# Fitting a nanobody to a bacterial helix-turn-helix protein

This site on a helix-turn-helix protein from Bacillaceae mixes aromatic rings with acidic side chains. A binder has to cover the rings, which gain from shedding water, without leaving the neighbouring charges buried and unpaired. All structures and binding verdicts here come from computation, not experiment.

Target: MKDVNVILINLDFLKAYLKDKDISQSQFADKVGVTQTTVNRIMNGKRNPGGKFIAGVLRSFNDLSFDEVFYYDKALSTE

Starting nanobody: QVQLVESGGGLVQAGGSLRLSCAASGSSVGDLSYGWYRQAPGKQRDFLAVITRGDRTIYADSVKGRFTISRDNAKNTAYLQMNSLKVEDTAVYYCAASRAWGSPFRYWGQGTQVTVSS

Folding the sequences together gives this model.
Amino acid sequence: MKDVNVILINLDFLKAYLKDKDISQSQFADKVGVTQTTVNRIMNGKRNPGGKFIAGVLRSFNDLSFDEVFYYDKALSTE
Amino acid sequence: QVQLVESGGGLVQAGGSLRLSCAASGSSVGDLSYGWYRQAPGKQRDFLAVITRGDRTIYADSVKGRFTISRDNAKNTAYLQMNSLKVEDTAVYYCAASRAWGSPFRYWGQGTQVTVSS
């Protein structure tokens, strides 16, 4: 199998951040500019974050940095 | 290439306090992010707190206001100050750490037991 680099989410961090700010998944989706379904799938590990999601998070939550919310990791090329 | 060793666990009465330490050693251990987790018997491992490389702290609701995460980068050590302990806080406590370029919590300690008695 070939390793490929993907961008993943620090889910424990993001979930705790949203709860700390009292932000629902629906509100989060609106702020980021994606659908609630997309947020739900990402938060449940069913979909990797795309460029729109990443840019939306960093633009809408300018107190967050990439390193806090996201990380690079290796993934199997079967995606 | 990073080893984490927890210490400071033990037996404490409800309402009491403990301070856990997590010493990081190995190669390239500067400026890690640290997290604390716990696992009670038969339960899933629960997130408690994180301190990012930029010193942002985030807490789970169950411990907010009672627990404080901090770190000393000169000693490559993270801490968890636990106050107002409850019987429900009884668990094995784990330290975790990550670099910016890897899984968010790639390195894990072996855990330290905290037992809170009534």

Residues are numbered sequentially along each chain, not by an antibody scheme. At the start, the binder's framework meets target D12, A16, K19 and D20. Its CDR2 loop covers target F13 and Y17 and pairs with the acids D63, D67 and E68, while CDR3 lies along target N10, Y71 and Y72.

Each step makes substitutions in the parent, the best design so far, and is compared with it.

## Step 1: I58L and S103R

Q: Binder I58 in CDR2 rests on target F13, A16 and Y17, and S103 in CDR3 on target Y71. What do leucine and arginine do here?

A: Computed binding goes up sharply, and both substitutions are carried forward. L58 keeps the old contacts and also reaches target D20. R103 stays on Y71 and forms a salt bridge with target D73, while binder W101 gains a backbone hydrogen bond to target Y72. Better packing and charge pairing may both help, but their shares cannot be separated.

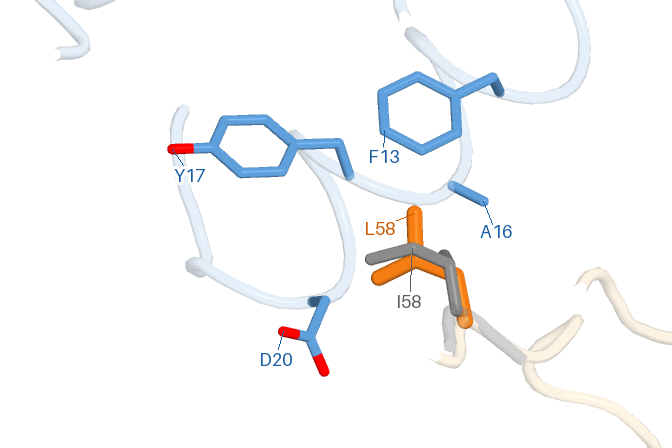
I58L near target F13, A16, Y17 and D20, with the old side chain gray, the new one orange and target residues blue. Throughout, dashed lines are the polar contacts of just the one model drawn; the discussion ignores those that don't recur across predictions.

## Step 2: W101L

Q: In the parent, W101 of CDR3 lies against target F66, D67 and Y72, with a backbone hydrogen bond to Y72. How does leucine compare?

A: It comes out behind in the prediction. L101 touches target D67 and E68 instead. Binder G102 gains a backbone bond to D67, but R53 loses its salt bridge there, and T52 and P104 lose packing. The loop seems to resettle at its neighbours' expense.

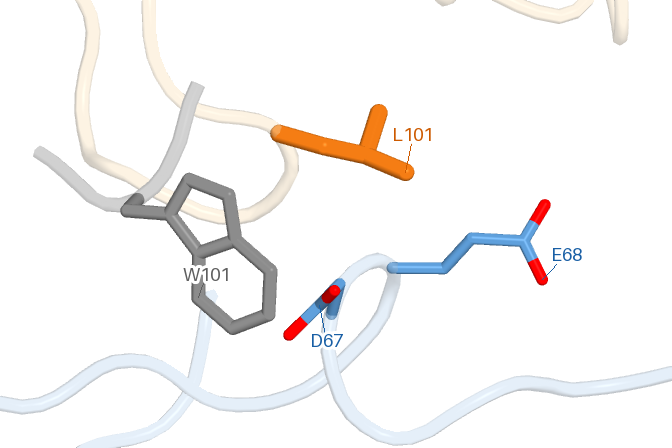
W101L near target D67 and E68, with the old binder laid onto the new pose.

## Step 3: Y59W

Q: Y59 in CDR2 only grazes target A16. What does a larger ring do?

A: The predicted effect is negative. W59 grazes A16 just as tyrosine did, so the contacts do not explain the drop.

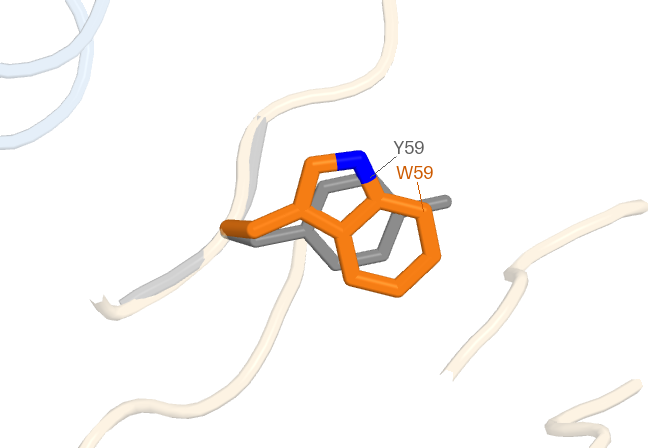
Y59W, with no target residue near enough to draw.

## Step 4: R103L

Q: Binder R103 leans on target Y71 and pairs with D73. What follows from an uncharged leucine?

A: Computed binding falls steeply, and the variant has no reliable placement on the target. Leucine cannot pair with an acid, and this spot may prefer a polar side chain, as both serine and arginine are.

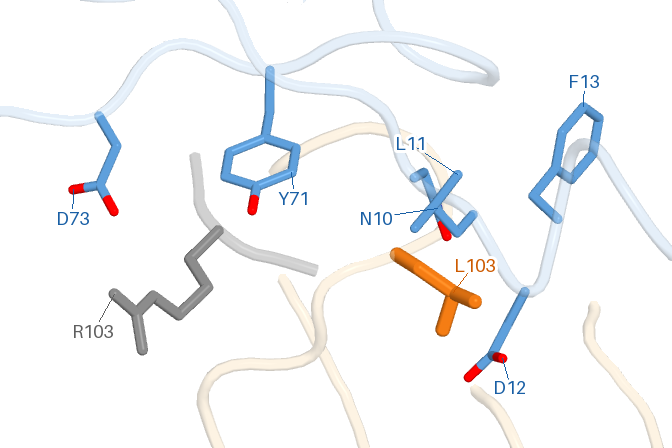
R103L laid onto the parent's pose, near target N10, Y71 and D73.

## Step 5: L58E

Q: Binder L58 covers target F13, A16, Y17 and D20. How does glutamate fare there?

A: It is predicted to impair binding severely, leaving the docking uncertain. A negative charge would sit on a largely hydrophobic patch beside D20, probably paying for both lost water and repulsion.

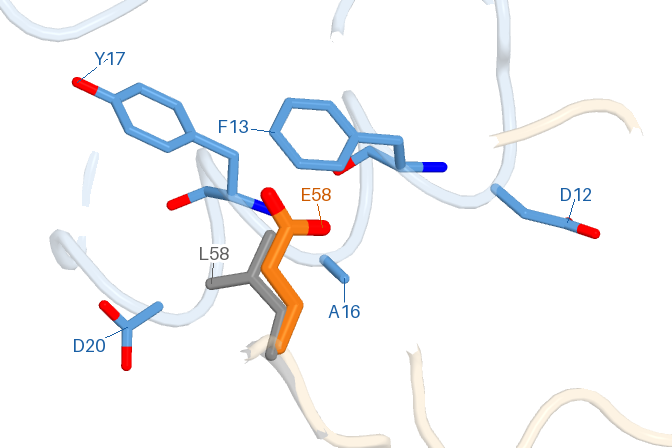
L58E laid onto the parent's pose, near target F13, A16, Y17 and D20.

## Step 6: P104R

Q: P104 in CDR3 touches target N10 and Y71. What happens with arginine?

A: The variant comes out far behind in the prediction. R104 keeps only Y71 and finds no salt bridge. Binder W101 also loses its packing on target F66 and D67 and its backbone bond to Y72, suggesting that the long, flexible side chain unsettles the loop.

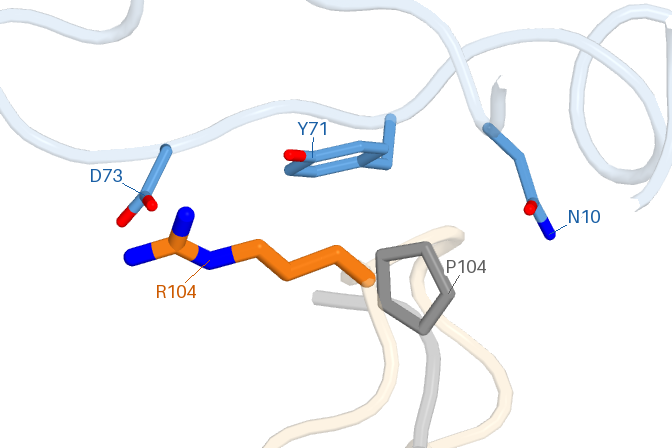
P104R near target N10, Y71 and D73.

## Step 7: R56A and L58M

Q: R56 in CDR2 lies on target F13 and E68, forms salt bridges with D63 and E68, and hydrogen-bonds to the D63 backbone. L58 covers the patch around target A16. What do alanine and methionine do together?

A: The predicted effect is strongly negative, with no dependable model of the complex. Losing arginine's charge pairing is a plausible cause, though methionine may contribute.

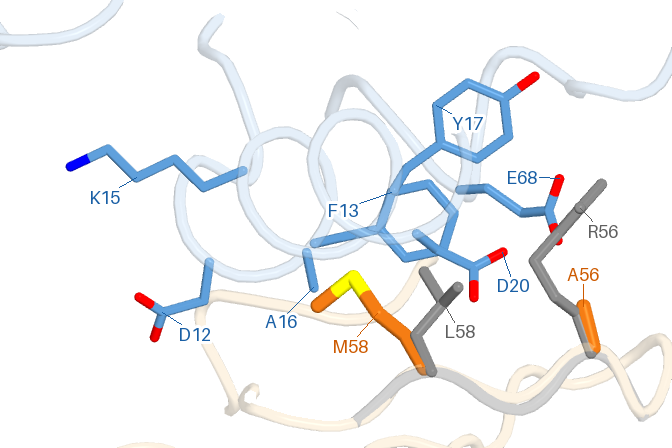
R56A and L58M laid onto the parent's pose, near target F13, A16, Y17, D20 and E68.

## Step 8: P104Y

Q: The parent still has P104 against target N10 and Y71. How does tyrosine compare?

A: It is predicted to improve binding greatly, and this variant becomes the parent. Y104 leaves Y71, packs against target N10, F13 and E68, and hydrogen-bonds to N10 through its backbone. Binder W101 loses its backbone bond to target Y72. The broad ring probably more than repays that by reaching the surface that CDR2 also grips.

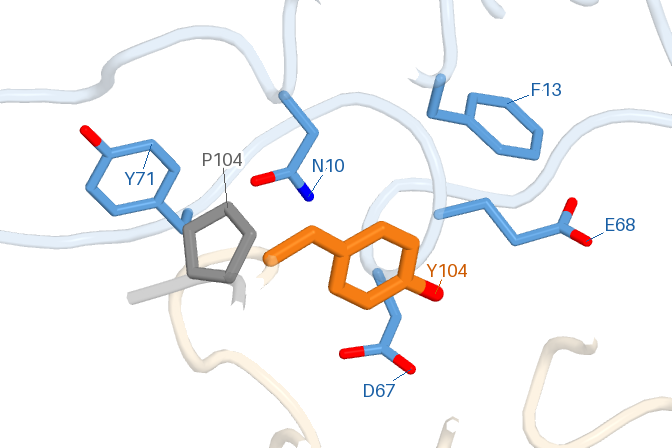
P104Y near target N10, F13, E68 and Y71.

## Step 9: W101A and Y104P

Q: Binder W101 now covers target F66, D67 and Y72, its backbone bonded to D67. Y104 lies on target N10, F13 and E68. What comes of alanine at 101 with proline at 104?

A: Computed binding goes down a long way. A101 hardly reaches D67, and P104 touches only target Y71. Given step 8, proline could account for much of the loss, so the cost of alanine is unclear.

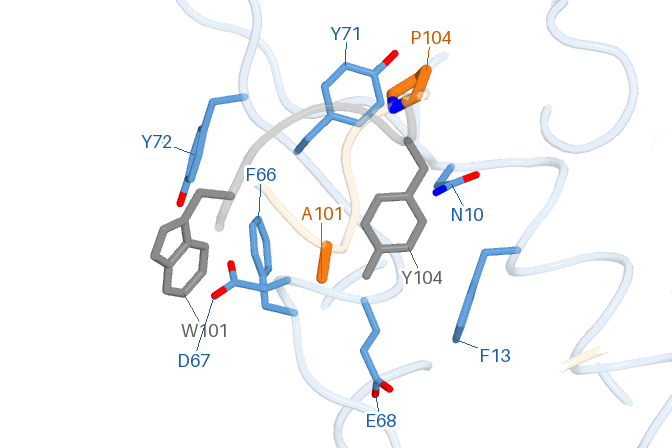
W101A and Y104P near target N10, F13, F66, D67, E68 and Y72.

## Step 10: Y59L and W101R

Q: Binder Y59 brushes target A16, while W101 lies across target F66, D67 and Y72. What do leucine at 59 and arginine at 101 change?

A: Predicted binding stays about level, and the parent is kept. L59 has no lasting target contact. R101 keeps the backbone bond to D67 but none of the packing. Tryptophan is thus not indispensable in this combination. A positive charge near target acids may compensate, although no salt bridge appears and Y59L could play a part.

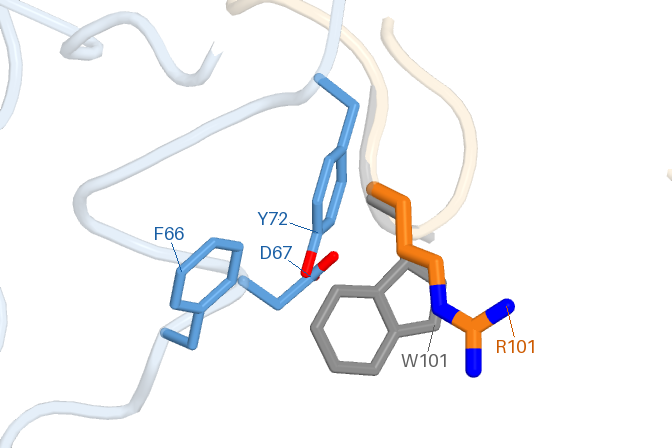
W101R near target F66, D67 and Y72.

## Step 11: V50A

Q: V50 in CDR2 makes only glancing contact with target F13. What does trimming it to alanine do?

A: The predicted effect is large and negative, and the binder no longer docks convincingly. So faint a contact hardly explains this. Valine may support neighbouring binder side chains or help enclose F13.

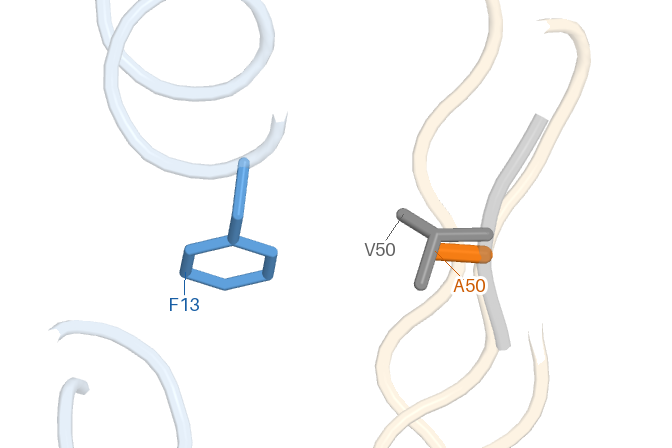
V50A near target F13.

## Step 12: Y104A

Q: Binder Y104 packs against target N10, F13 and E68, with a backbone bond to N10. What happens without its ring?

A: Computed binding drops heavily. A104 touches only target Y71, and binder W101 loses its backbone bond to target D67. Alanine has the same backbone NH as tyrosine yet misses the N10 bond, so the side chain probably positions the loop.

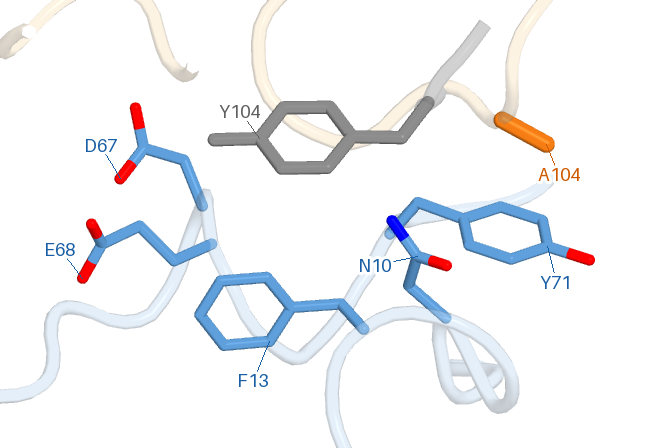
Y104A near target N10, F13, D67, E68 and Y71.

## Step 13: Y104L

Q: How does leucine compare with binder Y104 on target N10, F13 and E68?

A: Leucine comes out well behind in the prediction. It keeps the backbone bond to N10 and the packing on N10 and F13, but misses E68. Hydrophobic bulk alone appears insufficient, and a flat ring with a polar edge may suit this partly acidic spot better.

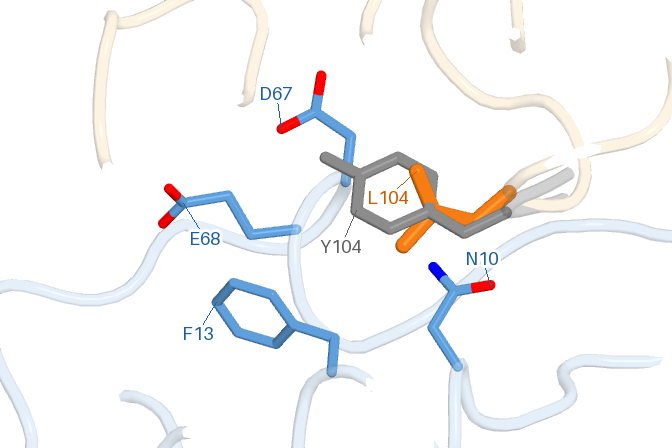
Y104L near target N10, F13, D67 and E68.

## Step 14: A100G and Y104P

Q: A100 in CDR3 just brushes target D67, and Y104 spans target N10, F13 and E68. What do glycine and proline do together?

A: The pair is predicted to impair binding greatly. G100 makes no consistent contact, and P104 touches only target Y71. Binder T52 loses its hold on E68, and W101 its packing on target F66. Glycine may loosen the loop, but the missing tyrosine could explain the outcome alone.

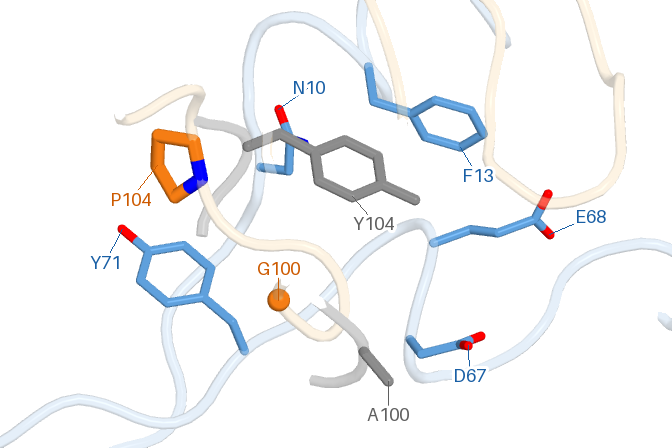
A100G and Y104P near target N10, F13, D67, E68 and Y71.

## Step 15: Y104H

Q: Histidine offers a smaller, more polar ring than binder Y104. How does it fare against target N10, F13 and E68?

A: Computed binding goes down, though less than with alanine or leucine. H104 keeps N10, including the backbone bond, and E68. It loses F13, and binder W101 loses its bond to target D67. A polar ring seems to do part of tyrosine's job while falling short of F13.

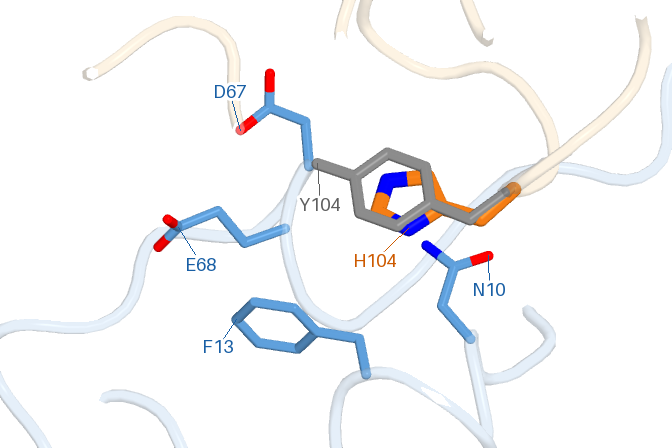
Y104H near target N10, F13, D67 and E68.

## Step 16: T52Y

Q: T52 in CDR2 sits against target F13 and E68 and hydrogen-bonds to E68. What does tyrosine do here?

A: The predicted effect is severely negative, and no trustworthy binding arrangement emerges. Both residues carry a hydroxyl, but tyrosine holds it much farther out, on a ring that probably crowds this space.

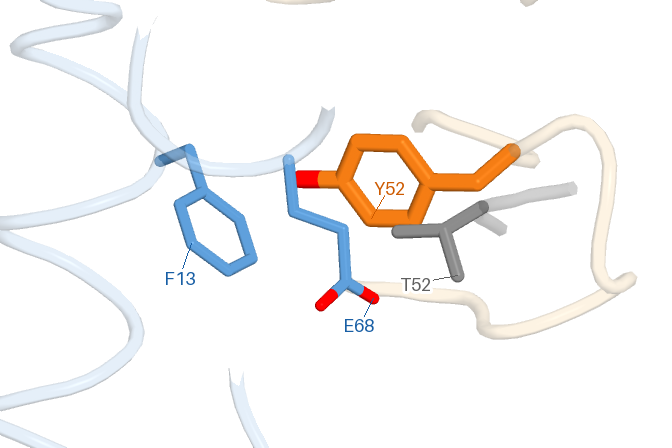
T52Y near target F13 and E68.

## Step 17: R53F

Q: R53 in CDR2 forms a salt bridge with target D67. What follows from phenylalanine?

A: This substitution is predicted to impair binding. F53 finds no stable target contact, and binder W101 loses its backbone bond to D67. The ring apparently offers the acid nothing to replace the positive charge.

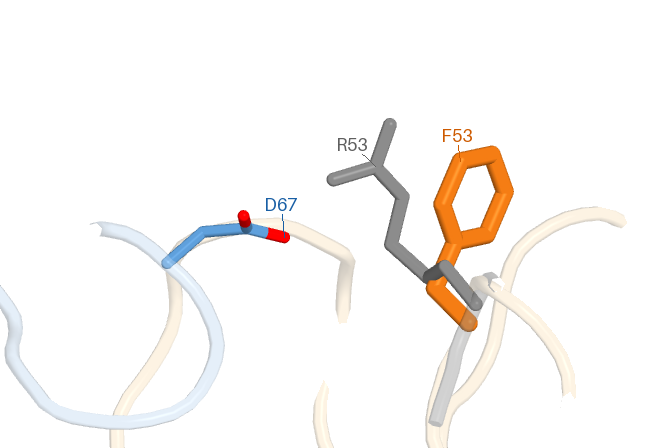
R53F near target D67.

## Step 18: R53N and Y104H

Q: Binder R53 pairs with target D67, and Y104 rests on target N10, F13 and E68. How do asparagine and histidine fare together?

A: They come out far behind in the prediction, with the binder's position unresolved. Y104H alone cost less, so losing the charge at 53 probably adds to the damage.

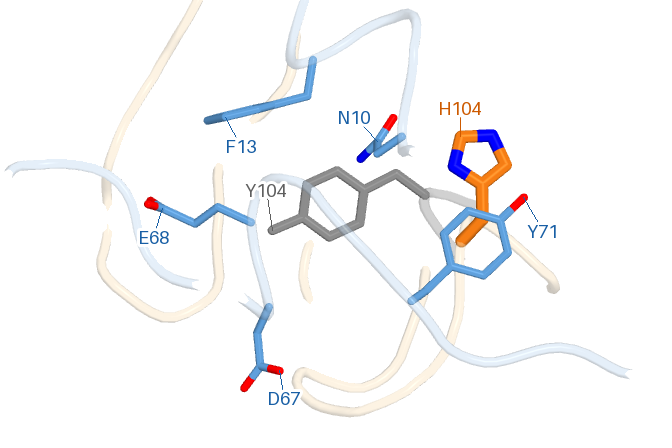
Y104H near target N10, F13, D67, E68 and Y71.

## The design with I58L, S103R and P104Y

The best design overall comes from step 8. It has a confidently modelled interface and is predicted to bind far better than the start.

Final nanobody: QVQLVESGGGLVQAGGSLRLSCAASGSSVGDLSYGWYRQAPGKQRDFLAVITRGDRTLYADSVKGRFTISRDNAKNTAYLQMNSLKVEDTAVYYCAASRAWGRYFRYWGQGTQVTVSS

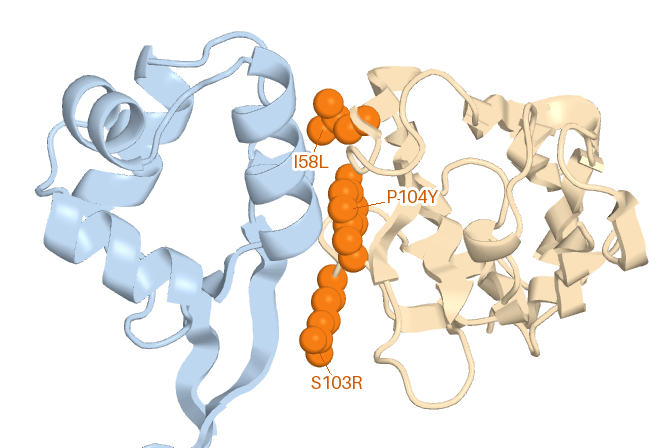
The final complex, with the target pale blue, the binder pale orange and side chains that differ from the start as orange spheres.

## What this target wants from a binder

The predictions favor close packing around target F13, with positive charges for the nearby acids. Binder position 104 does best with tyrosine, which reaches target N10, F13 and E68 together. Position 58 suits a hydrophobic residue such as leucine. Position 52 suits the small, hydrogen-bonding threonine, and valine is worth keeping at 50 despite its faint contact.

Arginine is favored at binder 53 for target D67 and, less certainly, at 56 for D63 and E68. It also suits 103, although in the final model it packs on target Y71 without the D73 salt bridge. Tryptophan serves at 101, and arginine matches it when accompanied by Y59L. Framework Y37, F47, D61 and K64 contact the target helix running from D12 to D20, but were never varied.

The predictions disfavor an acid at binder 58, a bulky ring at 52, alanine at 50, tryptophan at 59, leucine at 101 or 103, loss of the charge at 53, and every tested alternative to tyrosine at 104.